# Side-chain swaps in a minibinder for a Knr4/Smi1-like protein

The target is a Knr4/Smi1-like domain-containing protein from Streptomyces silvensis.

Target sequence: MTGHQDLELDIDWGVVQGQLGALLPGDFKRLCEAFGEGEFSAYLYVHSTRGGDRLDVVEELNDLRATLATMLNRERAYEPYHLFEPGRGGLIPWARAVEEGVEFFWLAGDDDPAEWPVLARKDPAEEWHSFAMGVPEFIYHMLTDADFSPFGITELFPEPSYEMY

Starting binder sequence: QELSESDEILRLLRIFLAMWEKLEEELEKARKEGKKEVFVEFPVNGHLYSFVLPAGDGSPEDYKERRRALVKVAKKAVKEEKEQQ

A model of the two together, with the target as the first chain:
């Protein structure tokens, strides 16, 4: 037996999900347990739980809410979507590009979290892109597929890696 | 237990990154020794997977070739691991 689970990380998902007000996708939870806190290809950091120097999902969501509350155009900032609210659904952040400020979300609904699409946009003024795939698959394509538009990074960050914080 | 499709992709991601890290280690050695090729062996579930690549000069074309080769080997390794459950 070899593979991505050399150590079992002790993450209390009950606390995270209770604070969030939603269950999280199982594949994301397994990704966090396998990789911990870190950065893919010196580009993408994942909002894993128990952020040492980084924000977890809940902390990032609250940071986005706080920032949104200060904006003049707050009703339209995430249009046609909105930040997650328990009982209403919405955008839940799972990662951020360290140099570009691009935030990566799920669009959470009433369905099984495993069915939530990944959503992202290159800039607040640009269109949203939706991907019917989970987070590990999204990351895999980002790192390996030159044709994964517009979020492929093989040309600008050609050295795939993971660095634990 | 049987890998789901999402668990299979997570496994693939892990193996791909580990193989790339090993390749970088061997490229560093090859560069210091003046070798024109690098040979890499990487164990997955008790089986050795190997590949040979040019040491190259670190050009974009080198990274593209490395990526294509490792994707192929990593996918083979994960598929074979799944079949041996």

All structures and outcomes here are computed rather than measured, so real binding may differ.

## Helix 1 and the target's E159–P160 loop

Q: W20, in the binder's helix 1, rests against the target's E159 and P160. How does W20F change predicted affinity?

A: It probably lowers it sharply, so the starting design remains the parent sequence, the best so far on which each variant is built. F20 touches the same residues, but the binder shifts on the target. Tryptophan's larger ring may be needed to seat the helix.

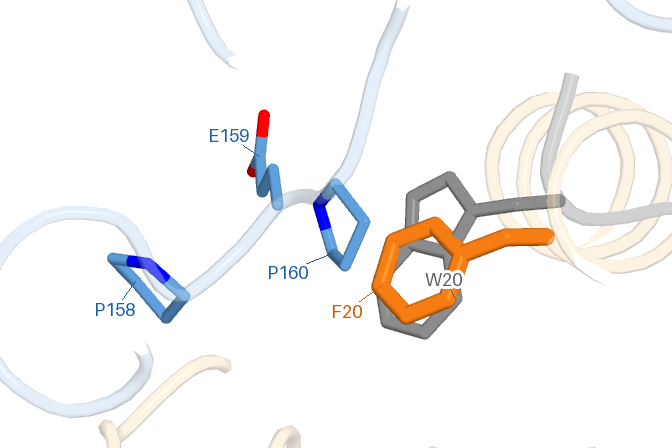
W20F beside the target's P158, E159 and P160, with the old side chain gray, the new one orange and target residues blue. These views use one predicted model apiece and draw its polar contacts as dashes; the discussion ignores those that don't recur across predictions.

## Both helices and a binder loop

Q: In helix 1, I9 touches the target's P136 and E137, L10 touches its R30, L31, F35 and P136, and E24 lies near its similarly charged E159. R67, in helix 2, meets target T144 and T154 and hydrogen-bonds to the T144 backbone. If you tried I9V, L10V, E24A and R67F together, what would you anticipate?

A: A large decline in predicted binding. The model cannot place this variant reliably, so its contacts are unknown. Smaller hydrophobic side chains and the missing arginine could both contribute.

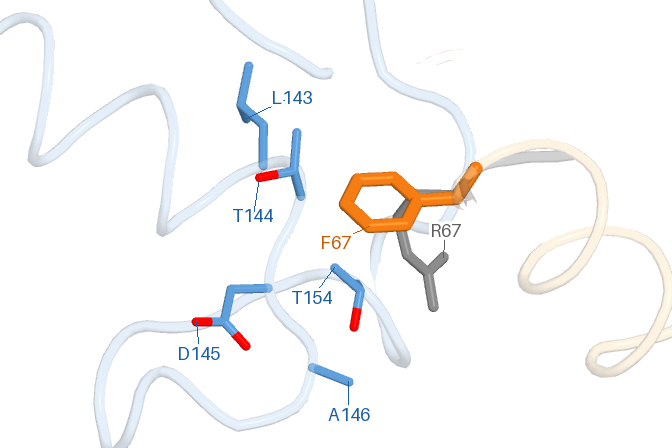
R67F, overlaid on the parent's pose, near the target's T144, D145 and T154.

Q: S59 sits in a binder loop and makes no lasting contact with the target. Is the S59T variant predicted to bind more strongly?

A: Yes, it appears to, and it becomes the parent sequence. T59 also stays clear of the target, so its contacts do not explain the gain.

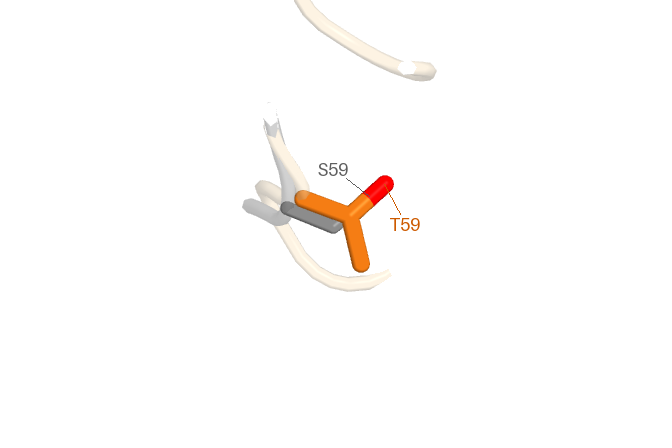
S59T, with no target residue near enough to show.

## Helix 2 at the target's T144, and the face of helix 1

Q: Binder S6 touches target D27 and hydrogen-bonds to R30, while binder I9 meets P136 and E137 and binder E21 grazes G3 and H4. R67 now simply lies against target T144 and T154. How does combining S6A, I9V, E21Q and R67E change predicted affinity?

A: It probably lowers it greatly. No dependable binding geometry emerges. Alanine cannot make serine's side-chain hydrogen bond and position 67 reverses charge, but this variant cannot separate the swaps.

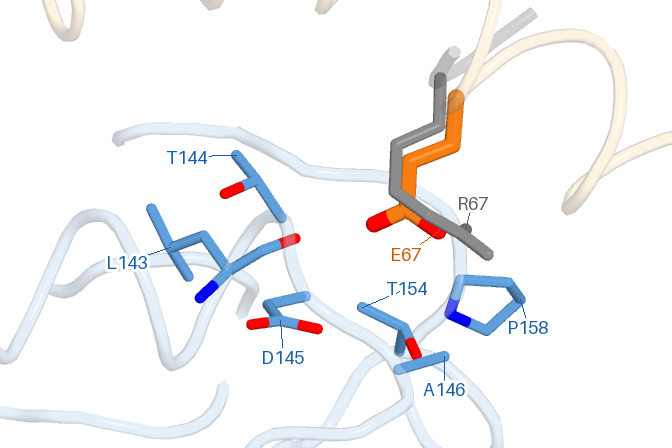
R67E near the target's T144, D145 and T154.

Q: If you tried R67S alone, shortening the binder side chain that lies against target T144 and T154, what would you anticipate?

A: A steep decline in predicted binding. S67 hydrogen-bonds to the target's T144 backbone but loses the packing against T144 and T154. Binder R14 also leaves target D6 and bonds to the A34 backbone. These new bonds apparently cannot replace arginine's reach or charge.

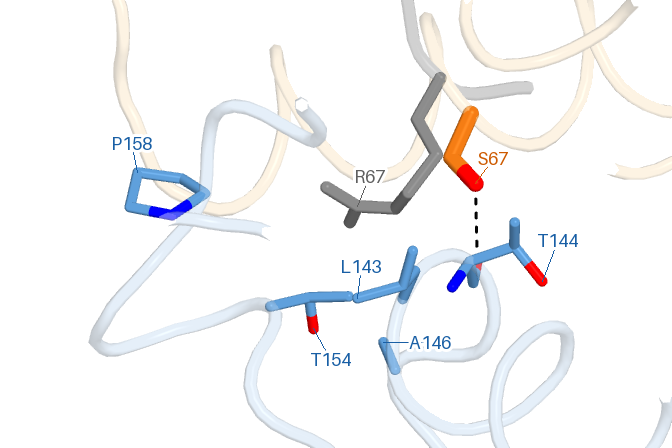
R67S near the target's L143, T144 and T154.

Q: R67E by itself puts an acid where the binder's arginine meets target T144 and T154. Is this variant predicted to bind more strongly?

A: No, it appears to bind far more weakly, although E67 touches both threonines. Elsewhere, binder D7 stops packing against target R30, and binder R14 trades packing on A34 for a backbone hydrogen bond. With serine also faring poorly, the positive charge likely matters, perhaps because the target's acidic D145 is nearby.

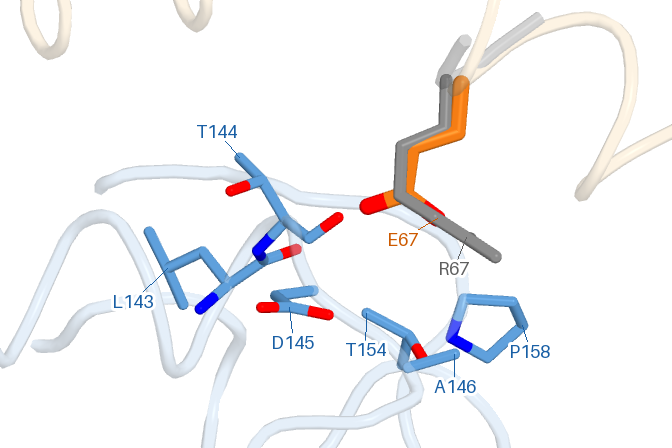
R67E beside the target's T144, D145 and T154.

## Along helix 1

Q: Binder D7 forms a salt bridge with target R30. L10 touches the target's R30, L31 and F35, L17 touches its F35, F40, P160 and S161, and K29 has no regular partner. How do D7V, L10M, L17P and K29R together change predicted affinity?

A: They probably lower it severely, and the model finds no convincing placement. Valine cannot form the salt bridge, and a mid-helix proline tends to disrupt the backbone. Either could contribute, but neither is tested alone.

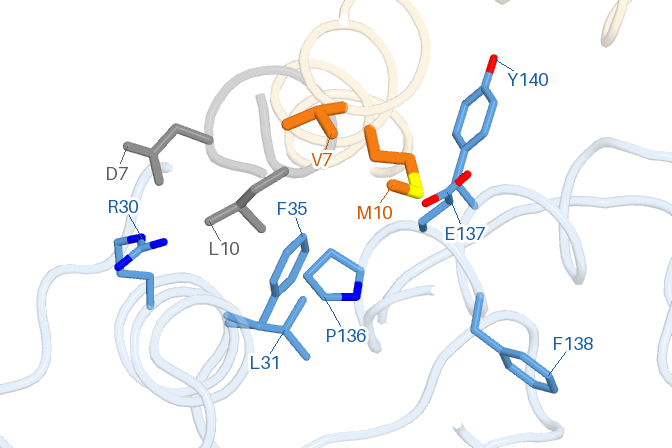
L10M and D7V, overlaid on the parent's pose, near the target's R30, L31, F35 and P136.

Q: Binder L10 meets target R30, L31 and F35, and L13 meets the target's F35, F40, I139 and Y140. Binder R14 touches target A34 and F35 and forms a salt bridge with D6, while binder E24 sits near the acidic E159. If you tried L10I, L13V, R14K and E24R, what would you anticipate?

A: An improvement in predicted binding, and all four swaps enter the parent sequence. I10 touches target R30, L31 and P136, while V13 keeps only F35 and Y140. K14 gives up target D6, stays against F35 and hydrogen-bonds to the A34 backbone. R24 forms a salt bridge with target E159 and bonds to the P160 backbone. Turning repulsion into attraction is a plausible reason, though E24R is never isolated.

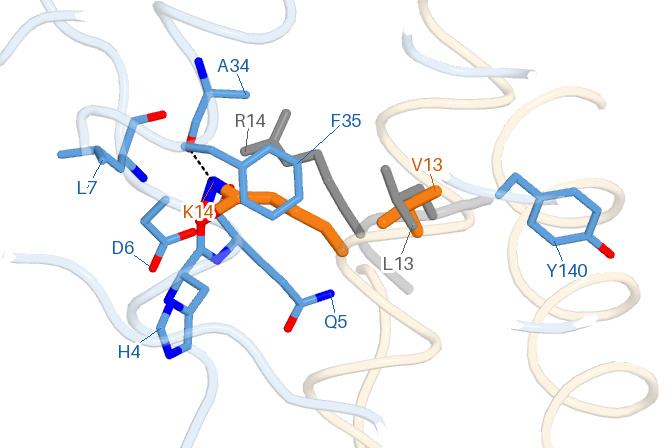
L13V and R14K near the target's D6, A34, F35 and Y140.

Q: L12, in the binder's helix 1, leans on target Y140. Is the L12R variant predicted to bind more strongly?

A: No, it appears comparable, and the parent keeps leucine. R12 still touches target Y140, which binder I9 now reaches too. Arginine's long aliphatic stem can probably stand in for leucine against the ring.

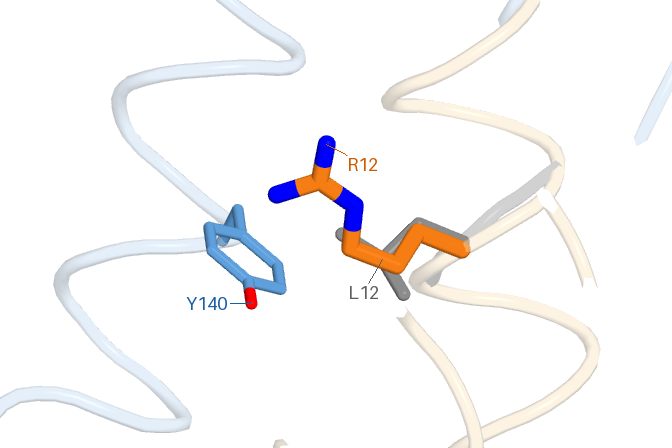
L12R beside the target's Y140.

## Helix 2 and the target's acidic loop

Q: P60, in the binder's helix 2, has no persistent target contact. How does P60K change predicted affinity?

A: It probably leaves it unchanged, and the swap is not kept. K60 forms a salt bridge with target E155, but such pairs may add little when water competes for both charges.

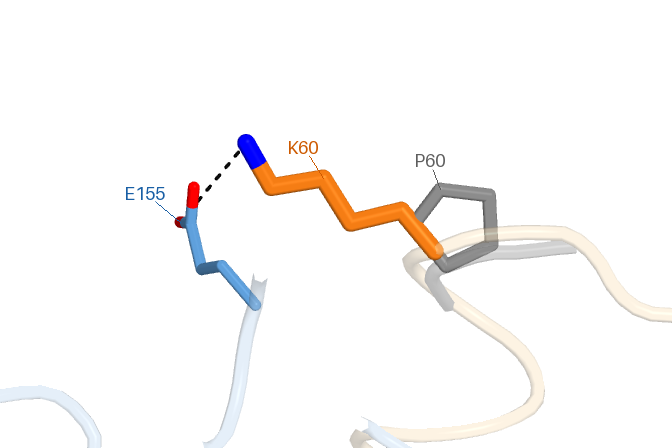
P60K beside the target's E155.

Q: Binder K14 bonds to the target's A34 backbone and touches F35. Binder Y63 lies against target P158 and E159 and hydrogen-bonds to E159, while F42, in the binder's first strand, and P60 stay off the target. If you tried K14E, F42N, P60K and Y63L, what would you anticipate?

A: A decline in predicted binding. E14 retains only target F35, L63 retains only P158, K60 merely brushes E155, and N42 remains away from the interface. Binder R24 also loses its bonds to target E159 and P160. The loss of polar contacts may explain the result, though F42N could also unsettle the binder's fold.

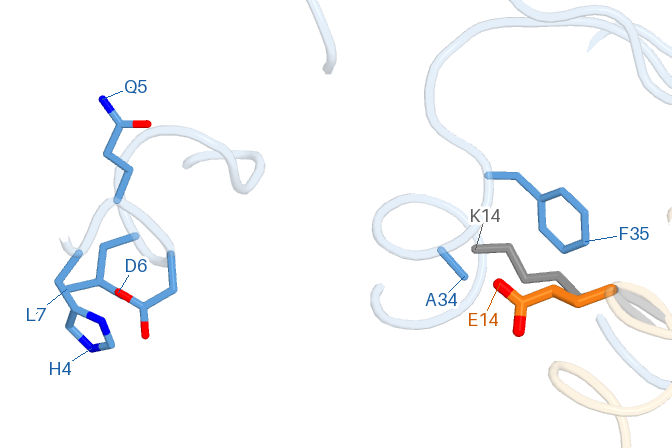
K14E near the target's D6, A34 and F35.

## The binder's N-terminus and the packing of its helices

Q: E2, in the binder's N-terminal loop, does not reliably touch the target. Is the E2P variant predicted to bind more strongly?

A: No, it appears comparable and is set aside. P2 also stays off the target, and a chain end probably accommodates proline easily.

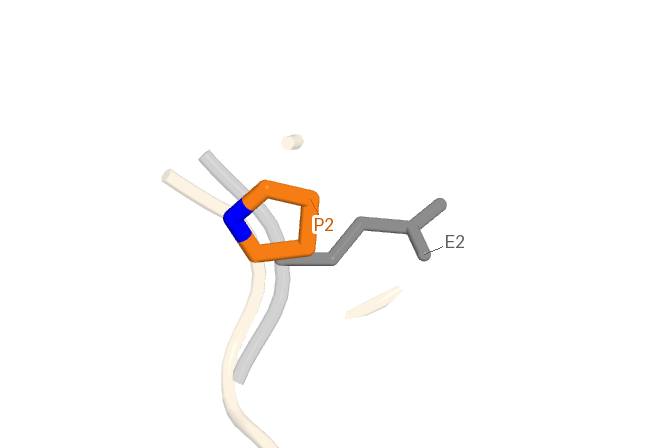
E2P, with no target residue close enough to draw.

Q: Binder S6 touches target D27 and bonds to R30, V13 meets the target's F35 and Y140, and E21 skims its H4. Binder Y63 touches target P158 and E159, bonding to the latter. How do S6T, V13L, E21Q and Y63F together change predicted affinity?

A: They probably leave it unchanged, so the parent stands. T6 lies against target D27 and R30, L13 adds I139, and Q21 loses touch with H4. F63 keeps target P158 and E159 without the hydrogen bond. The hydroxyl of Y63 seems dispensable, unless another swap offsets its loss.

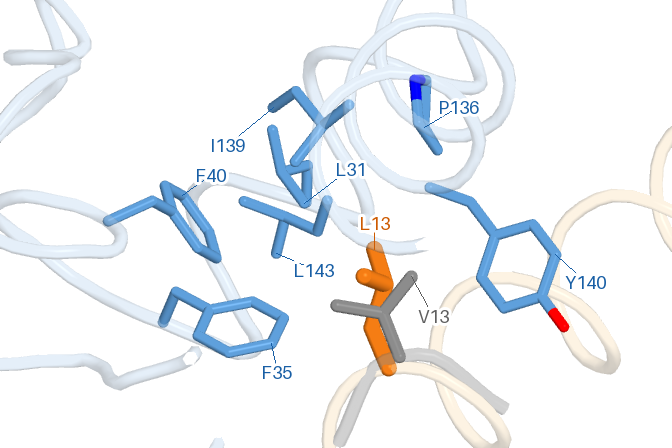
V13L among the target's F35, F40, I139 and Y140.

Q: Binder I9 lies against target P136 and E137. If you tried I9T, what would you anticipate?

A: Essentially no change in predicted binding, and I9 stays. T9 keeps target P136 but loses E137, suggesting that a smaller, more polar branched side chain suffices here.

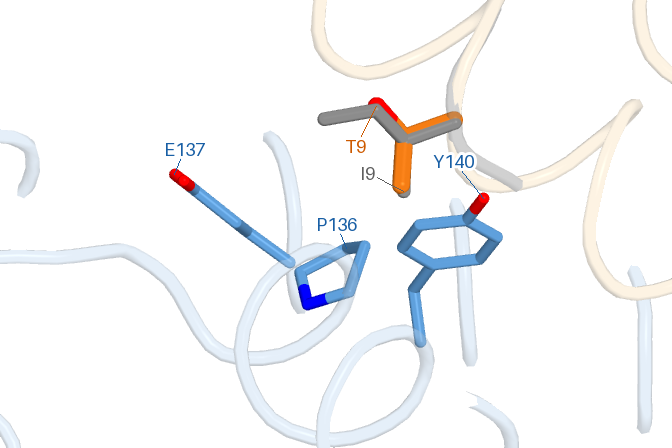
I9T near the target's P136, E137 and Y140.

Q: Binder V13 touches target F35 and Y140. Is the V13L variant, which restores the starting residue, predicted to bind more strongly?

A: No, it appears comparable, and the parent keeps valine. L13 additionally reaches target I139, but this hydrophobic patch seems to accept either size. L13V is therefore unlikely to have driven the earlier gain.

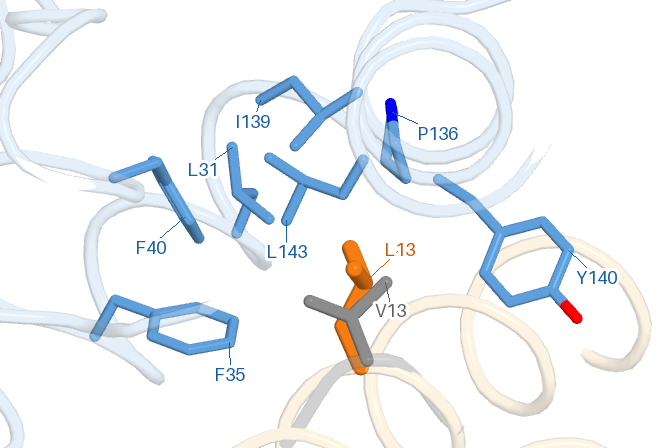
V13L beside the target's F35, I139 and Y140.

Q: Binder F16 touches target T144 and P160, and L17 nestles among the target's F35, F40, L143, P160 and S161. Binder E21 grazes target H4, and R67 meets T144 and T154. How do F16Y, L17W, E21P and R67I together change predicted affinity?

A: They probably lower it substantially. Y16 loses target P160, W17 exchanges F35 for Y162, and P21 leaves H4. I67 keeps both threonines, while binder R24 loses its bond to the target's P160 backbone. Crowding at 17, proline in the helix and the lost charge at 67 are all possible causes.

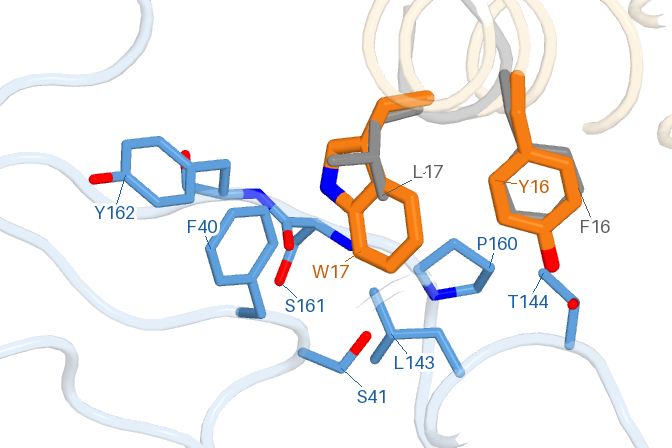
L17W and F16Y near the target's F40, T144, P160 and Y162.

Q: Binder S6 touches target D27 and hydrogen-bonds to R30. If you tried S6T alone, what would you anticipate?

A: Essentially no change in predicted binding, and serine stays. T6 rests against target D27 and R30 without the hydrogen bond, so packing may compensate, or the bond may contribute little.

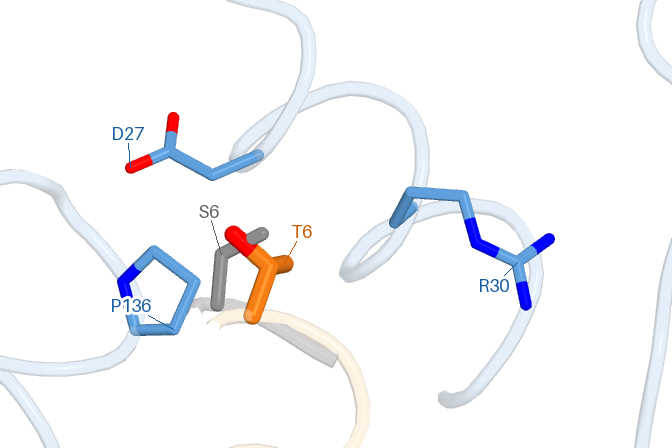
S6T near the target's D27, R30 and P136.

## The whole interface

The best design carries L10I, L13V, R14K, E24R and S59T. It is predicted to bind better than the start, with a confidently modelled interface.

Final binder sequence: QELSESDEIIRLVKIFLAMWEKLREELEKARKEGKKEVFVEFPVNGHLYSFVLPAGDGTPEDYKERRRALVKVAKKAVKEEKEQQ

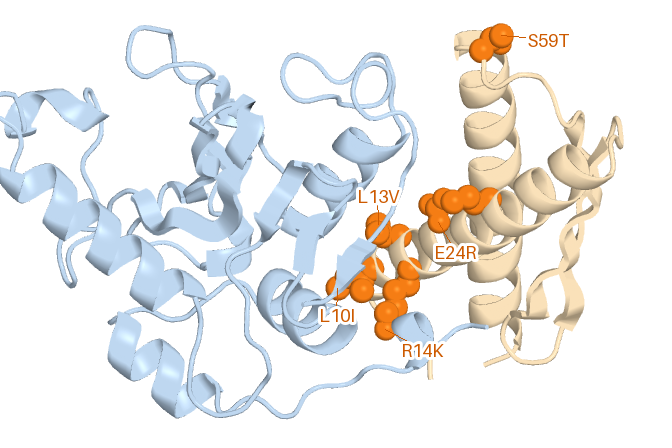
The final complex, with the target pale blue, the binder pale orange and side chains that differ from the start as orange spheres.

The predictions favor a hydrophobic face on helix 1, with I10, valine or leucine at 13, F16 and L17 covering the target's L31, F35, F40, Y140, L143 and P160. The clearest preferences are tryptophan at binder position 20, against target P160, and arginine at 67, against target T144 and T154.

Around that face, the favored design pairs binder D7 with target R30, K14 with the A34 backbone, R24 with E159, and an aromatic ring at 63 with P158 and E159. Evidence for these comes only from combined swaps. Threonine at 59 is favored for reasons its contacts do not reveal, and binder positions 2, 6, 9, 12 and 60 tolerate the swaps tried there singly.

The predictions argue against shrinking W20 or replacing R67 with a short or acidic side chain. Less directly, they also discourage acids at binder positions 14 and 24 and prolines in the middle of helix 1.